# Designing a minibinder against a Gimesia Knr4/Smi1-like protein

The target is a Knr4/Smi1-like domain-containing protein from Gimesia.

Target sequence: MNEQTYEAFYQAHVETHNVLGCSENEVSVLERMHGVRLPEDYRRFLVLMGREADIRHLIGSHYLFPQLNDLQQWGKELLAGRQMQELPENSFVIMMHQGYQFYFLWNGGVYYFLEGETEFERRFDSFTEWFCCYTFPE

Starting binder sequence: SPREILEDFDDALENLYRSARAAIRENIGSPAERQAAKRAVHQRLDAIERQFKAEFYRLFPDF

Folding the sequences together gives this model.
């Protein structure tokens, strides 16, 4: 799955109402505010549908702009309960579910954290894999 | 609407966890016991979510 997957999803949904993207400037501001360089596939997702995306299996989860700004602090708060662990440098929280688990970009992959655990779990090798998992589940 | 049901459900679980997390902090002093309590709550919330959503998609198969 690749950039054509995002384009196909976007084209299927733009005519039916439920995708709205961020501007390039909004993405750049997000990078500056949080001191990160976002991978190209995630930037593409944000530009195409970062404000509204009709991803059925993510209804009720937090993964859209502008709340992404709040998610960075929220992830830090969950890790503060561990006191010894901080979000790695150049990481970015892409989804929070129910306030105790989240996914974040780091080190070329997508990692998962469950509050109370001692380690980050690499669950996907790219944002694209994460996106496809939630958009086209089995 | 079915979408609103899912949104309301996830909000309710999120708020419940926030309250449980606060209560754990207020009533349990041991760090190890706090983590065990949070883990137990996560497991129960996850089970409730799975059961609710399985029934939800059975009731609204076209959603």

All structures and binding outcomes here are computed predictions, not measurements.

Round 1. Q: Do R39A and K53F, both in helix 2 of the starting binder, enhance binding?

A: No, predicted binding falls sharply. R39 forms a salt bridge with target E117, which alanine cannot do, while K53 only grazes target H97. The variant cannot be placed reliably on the target, so the lost bridge is only a possible cause. The starting design remains the template, the best design so far and the basis for the next round.

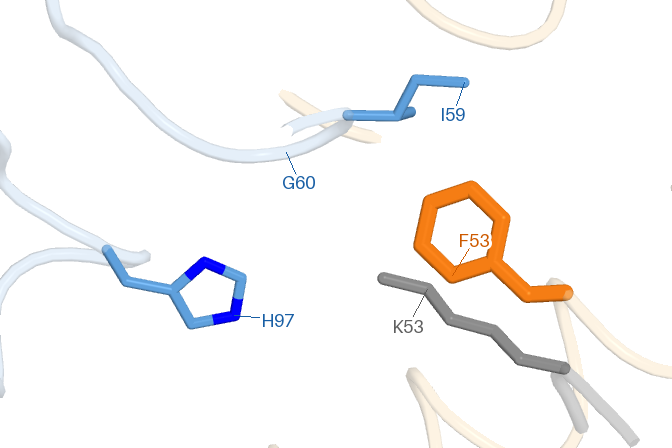
K53F is shown near target I59, G60 and H97, with the old side chain gray, the new one orange and target residues blue. The close-ups each come from a single predicted structure, whose polar contacts are dashed; a bond that most other predictions lack is treated as absent in the text.

Round 2. Q: Do the helix 1 substitutions E7K and E14R reduce the binder's affinity?

A: Yes, modelled affinity decreases greatly, and the template stands. E7 hardly reaches target I59, but E14 hydrogen-bonds to target H62 and rests against H62, W74 and Q98. Reversing both charges leaves no dependable bound structure. E14 has more contacts to lose, though this pair cannot separate the two effects.

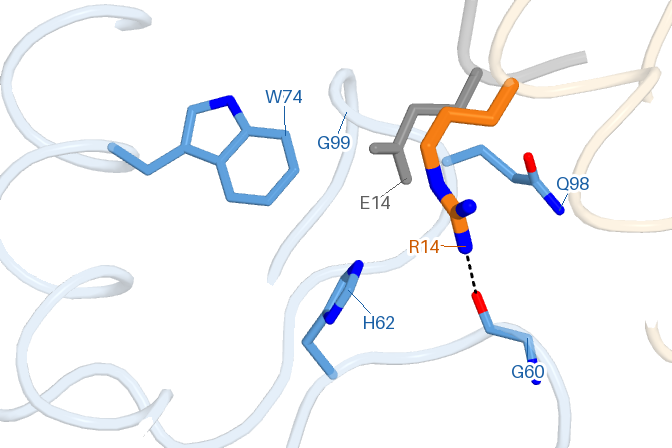
E14R is shown with target G60, H62, W74, Q98 and G99.

Round 3. Q: Would R18T in helix 1, with K53Y in helix 2, help or hurt the interaction?

A: Hurt, and badly, in the prediction, so neither is kept. R18 only brushes target W74, as K53 does target H97, and the variant's position on the target is uncertain. Such faint contacts do not explain so large a loss.

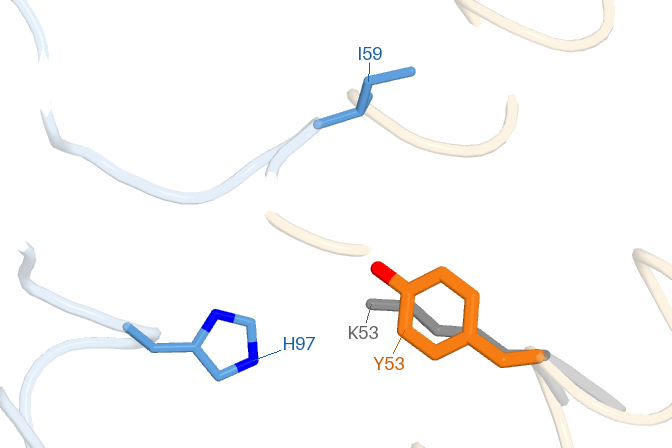
K53Y is overlaid on the earlier design's pose, beside target I59 and H97.

Round 4. Q: Assume H42I is introduced in helix 2. Is binding predicted to drop?

A: No, it is predicted to rise, and H42I enters the template. Isoleucine lies against target Y100, L114 and E115, just as histidine does. A nonpolar side chain probably suits the tyrosine ring and leucine better than a polar imidazole. Binder R39 also gains a hydrogen bond to the backbone of target G116, and binder L45 meets target Y100.

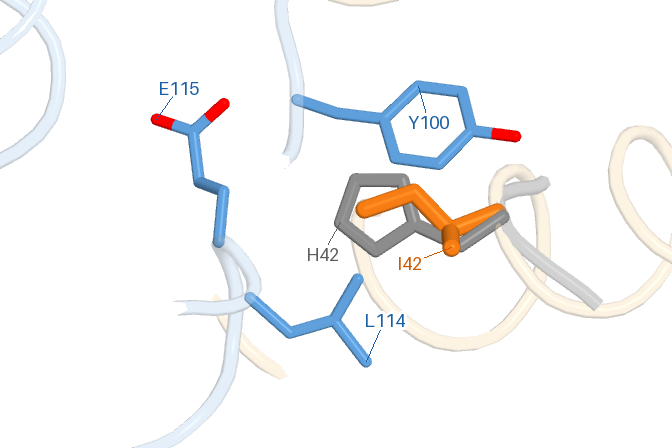
H42I is shown with target Y100, L114 and E115.

Round 5. Q: Does Y17Q in helix 1 enhance binding?

A: No, it greatly reduces predicted binding, so Y17 stays. Tyrosine covers target G99 and Y100 and hydrogen-bonds to target E115. Glutamine still touches Y100 but bonds to the backbone of target Q98 instead, while binder E14 loses its hold on target H62 and its packing against Q98. The smaller amide apparently cannot replace both ring and hydroxyl.

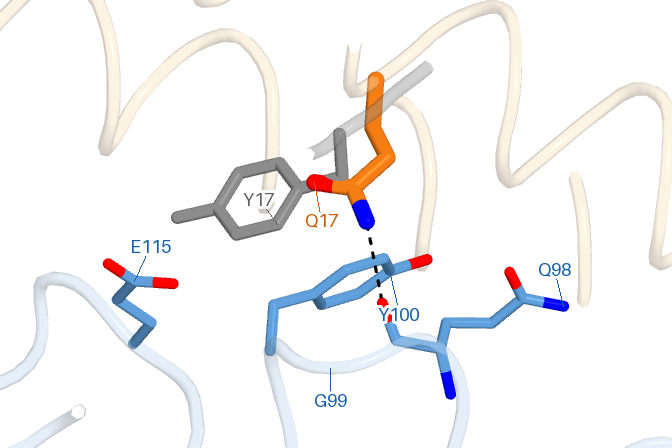
Y17Q is shown with target Q98, G99, Y100 and E115.

Round 6. Q: Does Y17W, at the same position, reduce affinity?

A: Yes, computed affinity decreases steeply, and the template is unchanged. Tryptophan sits against target G99, Y100 and E115, but hydrogen-bonds to the G99 backbone rather than to E115. Binder R21 also loses its bond to the backbone of target E77. Both replacements for Y17 give up its bond to E115, suggesting that the hydroxyl matters.

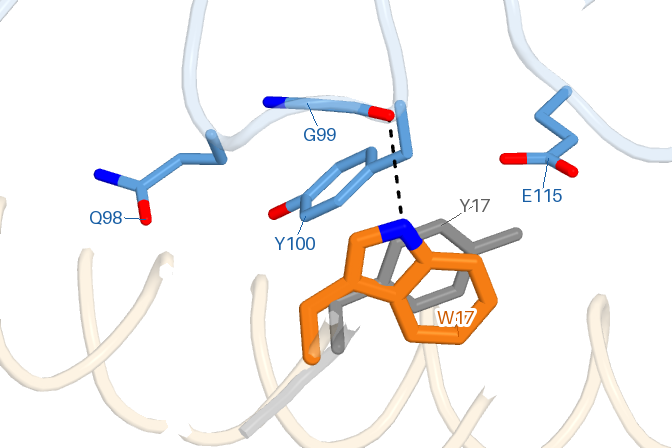
Y17W is shown with target Q98, G99, Y100 and E115.

Round 7. Q: Would R21E in helix 1, with K38H in helix 2, help or hurt?

A: Hurt, by a wide predicted margin, and both are discarded. R21 and K38 each form a salt bridge with target E115, and R21 also bonds to the backbone of target E77. No trustworthy complex emerges for the variant. Glutamate would plausibly repel E115, and a mostly neutral histidine would do little to compensate.

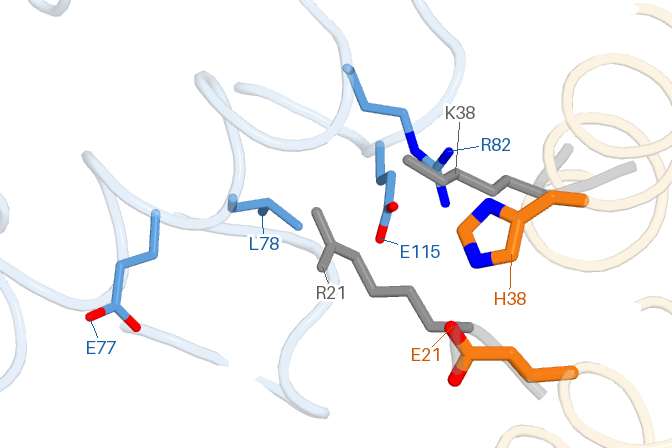
K38H and R21E are shown with target E77, L78, R82 and E115.

Round 8. Q: Assume Q35S and K38L are introduced in helix 2. Is binding predicted to drop?

A: Yes, it is predicted to drop a long way, so the template holds. Q35 skims target R82 and G116, while serine skims only R82. Leucine keeps K38's packing against target E115 but not its salt bridge. Binder E14 stops packing against target H62, and binder R21 loses its bond to target E77. Either substitution could be responsible.

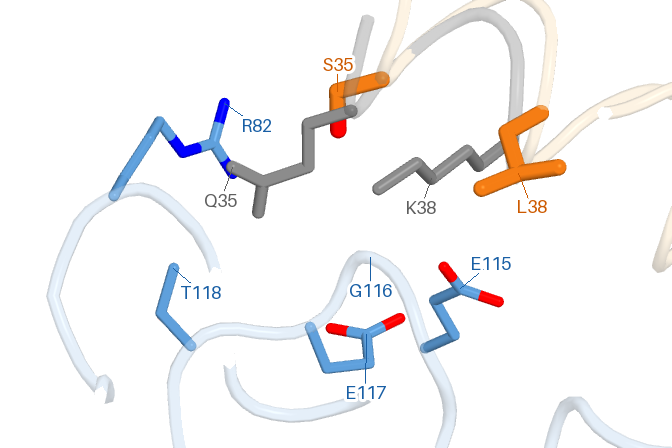
Q35S and K38L are shown with target R82, E115, G116, E117 and T118.

Round 9. Q: Do E14K in helix 1 and E49V in helix 2 enhance binding?

A: No, expected binding is much weaker, and neither is retained. Each glutamate hydrogen-bonds to a target histidine, E14 to H62 and E49 to H97. The variant has no reliable placement, but neither new side chain can accept a hydrogen bond as glutamate does, which may explain the loss.

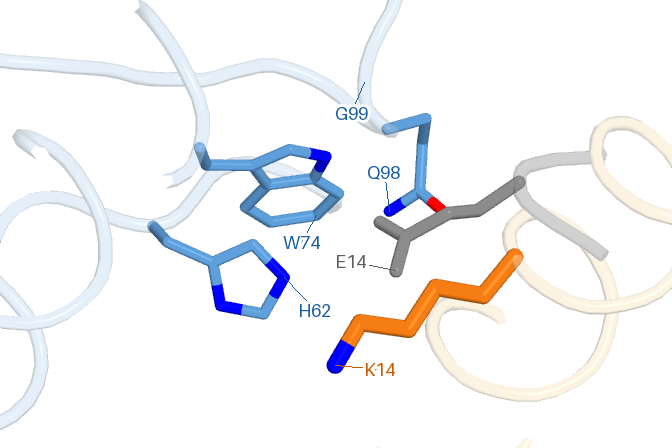
E14K is shown with target H62, W74, Q98 and G99.

Round 10. Q: Does D10L in helix 1, with K38L in helix 2, reduce affinity?

A: No, modelled affinity increases, and both join the template. D10 touches target G60 and hydrogen-bonds to target Q98. Leucine keeps the G60 contact, has a backbone hydrogen bond with Q98 and reaches the nonpolar side chain of target I59. L38 gives up the salt bridge and only grazes target E115. Since K38L also appears in round 8's losing pair, D10L is the likelier source of the gain, though neither is tested alone.

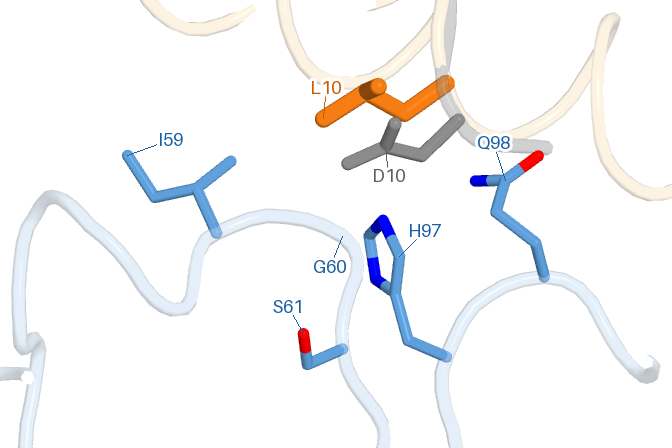
D10L is shown with target I59, G60, S61, H97 and Q98.

Round 11. Q: Would P31R and Q35N in helix 2 help or hurt?

A: Help, according to the prediction, and both are carried forward. P31 scarcely meets target R82, whereas arginine lies against target G81. In the template, Q35 touches target G116 and bonds to its backbone; asparagine still touches G116 but bonds to the G81 backbone. Together they engage the G81 loop, which may outweigh the loss of binder R39's salt bridge with target E117.

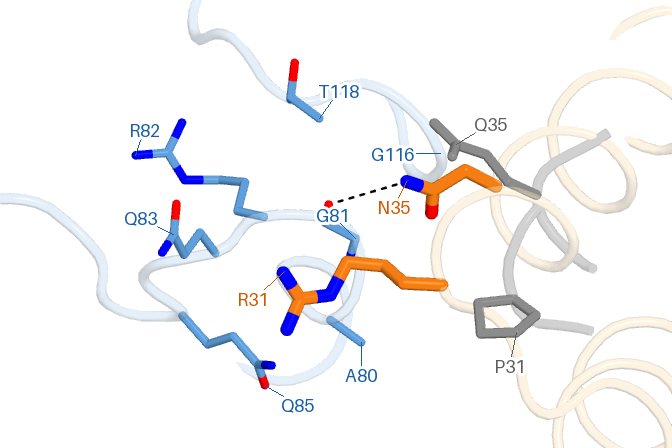
Q35N and P31R are shown with target A80, G81, R82, Q83, Q85, G116 and T118.

Round 12. Q: Assume D46P is introduced in helix 2. Is binding predicted to drop?

A: Yes, it is predicted to drop heavily, so D46 stays. Proline packs against target Y100, which aspartate hardly reaches, but it lacks the backbone NH that a helix relies on. A distorted helix could explain the losses elsewhere: binder L10 leaves target G60, binder E14 leaves target H62, and binder R21 approaches the like charge of target R82.

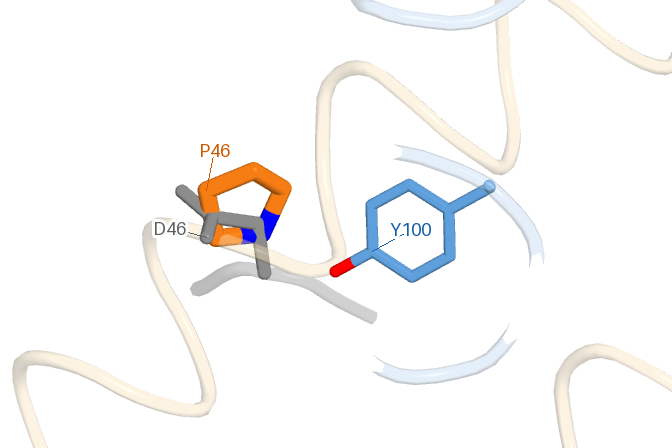
D46P is shown with target Y100.

Round 13. Q: Does E14R alone, in helix 1, enhance binding?

A: No, it strongly reduces computed binding, and E14 is kept. Arginine touches and hydrogen-bonds to target Q98 but loses glutamate's contacts with target H62. Binder L10 also leaves target G60, and binder R21 loses its bond to target E77. Gains such as binder R39's restored bridge to target E117 do not compensate. With rounds 2 and 9, this suggests that H62 favors an acidic partner.

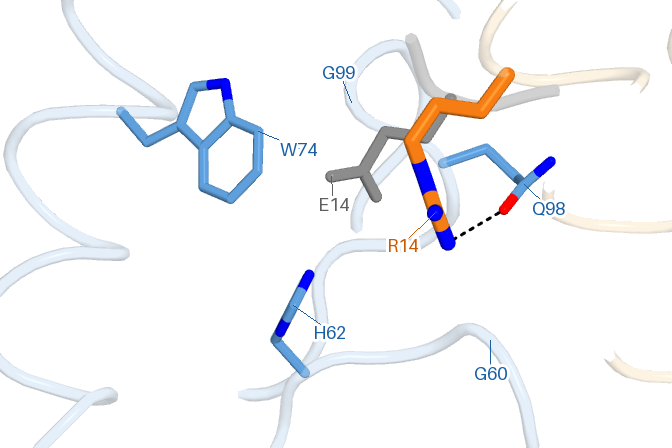
E14R is shown with target G60, H62, W74, Q98 and G99.

Round 14. Q: Do L10Y in helix 1 and R31S in helix 2 reduce affinity?

A: Yes, predicted affinity decreases, and the template stands. Tyrosine keeps leucine's contacts with target I59 and G60 and spreads onto H97 and Q98, but the backbone hydrogen bond with Q98 goes. Serine loses arginine's contact with target G81, and binder N35 loses its bond there too. Releasing that loop may contribute, but the two substitutions cannot be judged separately.

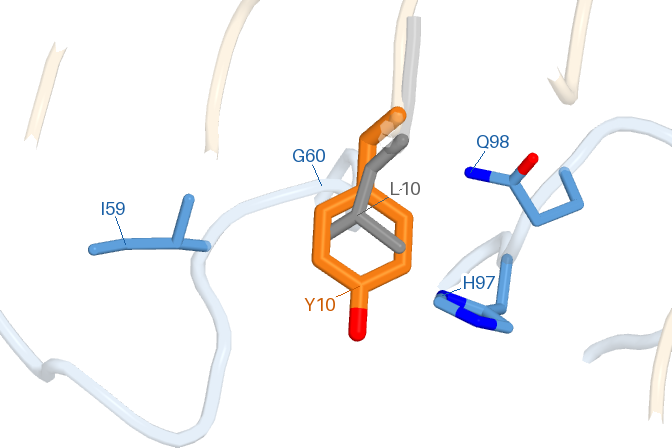
L10Y is shown with target I59, G60, H97 and Q98.

Round 15. Q: Would I42F in helix 2 help or hurt?

A: It is expected to hurt severely, so I42 remains. Phenylalanine meets the same target residues, Y100, L114 and E115, yet binder L10 loses target G60 and binder E14 loses target H62. The larger ring may shift the binder enough to loosen helix 1, so being nonpolar seems insufficient here.

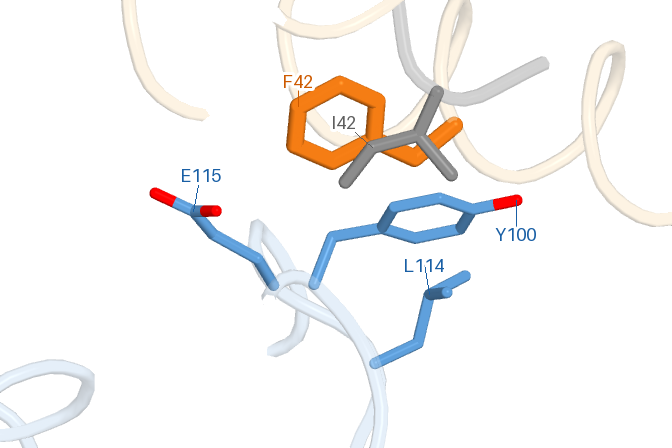
I42F is shown with target Y100, L114 and E115.

Round 16. Q: Assume E49R and K53T are introduced in helix 2. Is binding predicted to drop?

A: Yes, a large drop is predicted, and neither is adopted. E49 touches and hydrogen-bonds to target H97, whereas arginine rests against target Q98 instead. Binder R31 and N35 also lose their contacts with target G81. Position 53 has no stable target contact before or after, making E49R the likelier cause, though it is not isolated.

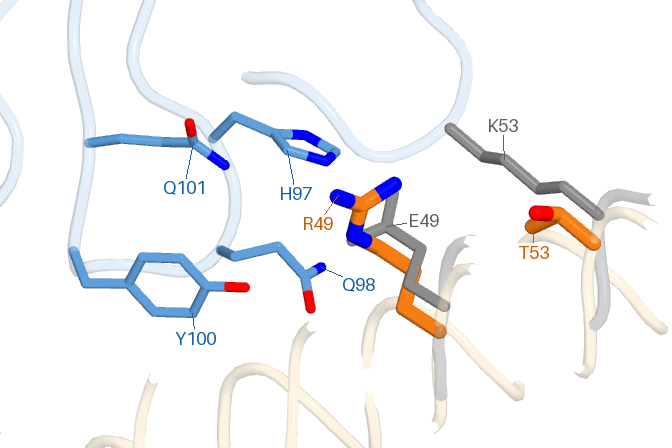
E49R and K53T are shown with target H97, Q98, Y100 and Q101.

The best design is the template from round 11, which carries D10L, P31R, Q35N, K38L and H42I. It is predicted to bind far better than the start, and its interface is modelled with confidence.

Final sequence: SPREILEDFLDALENLYRSARAAIRENIGSRAERNAALRAVIQRLDAIERQFKAEFYRLFPDF

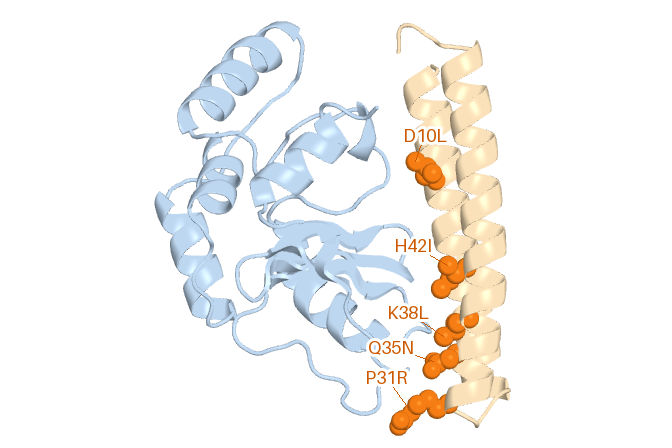
The final complex has the target in pale blue, the binder in pale orange and side chains that differ from the start as orange spheres.

On binder helix 1, the predictions favor glutamate at 14 to hydrogen-bond with target H62, and tyrosine at 17 to cover target G99 and Y100 while bonding to E115. Paired substitutions give less direct support to leucine at 10, against target I59 and G60, and to arginine at 21, bridging to target E115. Binder R3, L6 and F63 also surround target I59, with R3 bridging to target D54, but these positions are untested.

On helix 2, the clearest preference is for a branched, nonpolar isoleucine at 42, against target Y100 and L114. The predictions also favor arginine at 31 together with asparagine at 35, at the target's G81 loop, and probably glutamate at 49 for target H97. Binder R39 bonds to the backbone of target G116, and leucine is tolerated at 38 when D10L accompanies it.

The predictions argue against a positive charge at binder position 14, glutamine or tryptophan at 17, phenylalanine at 42 and proline at 46. Less certainly, they disfavor charge reversal at 21 or 49. Several weaker variants gain contacts while separating binder E14 from target H62, so the favored designs add packing and keep that pairing intact.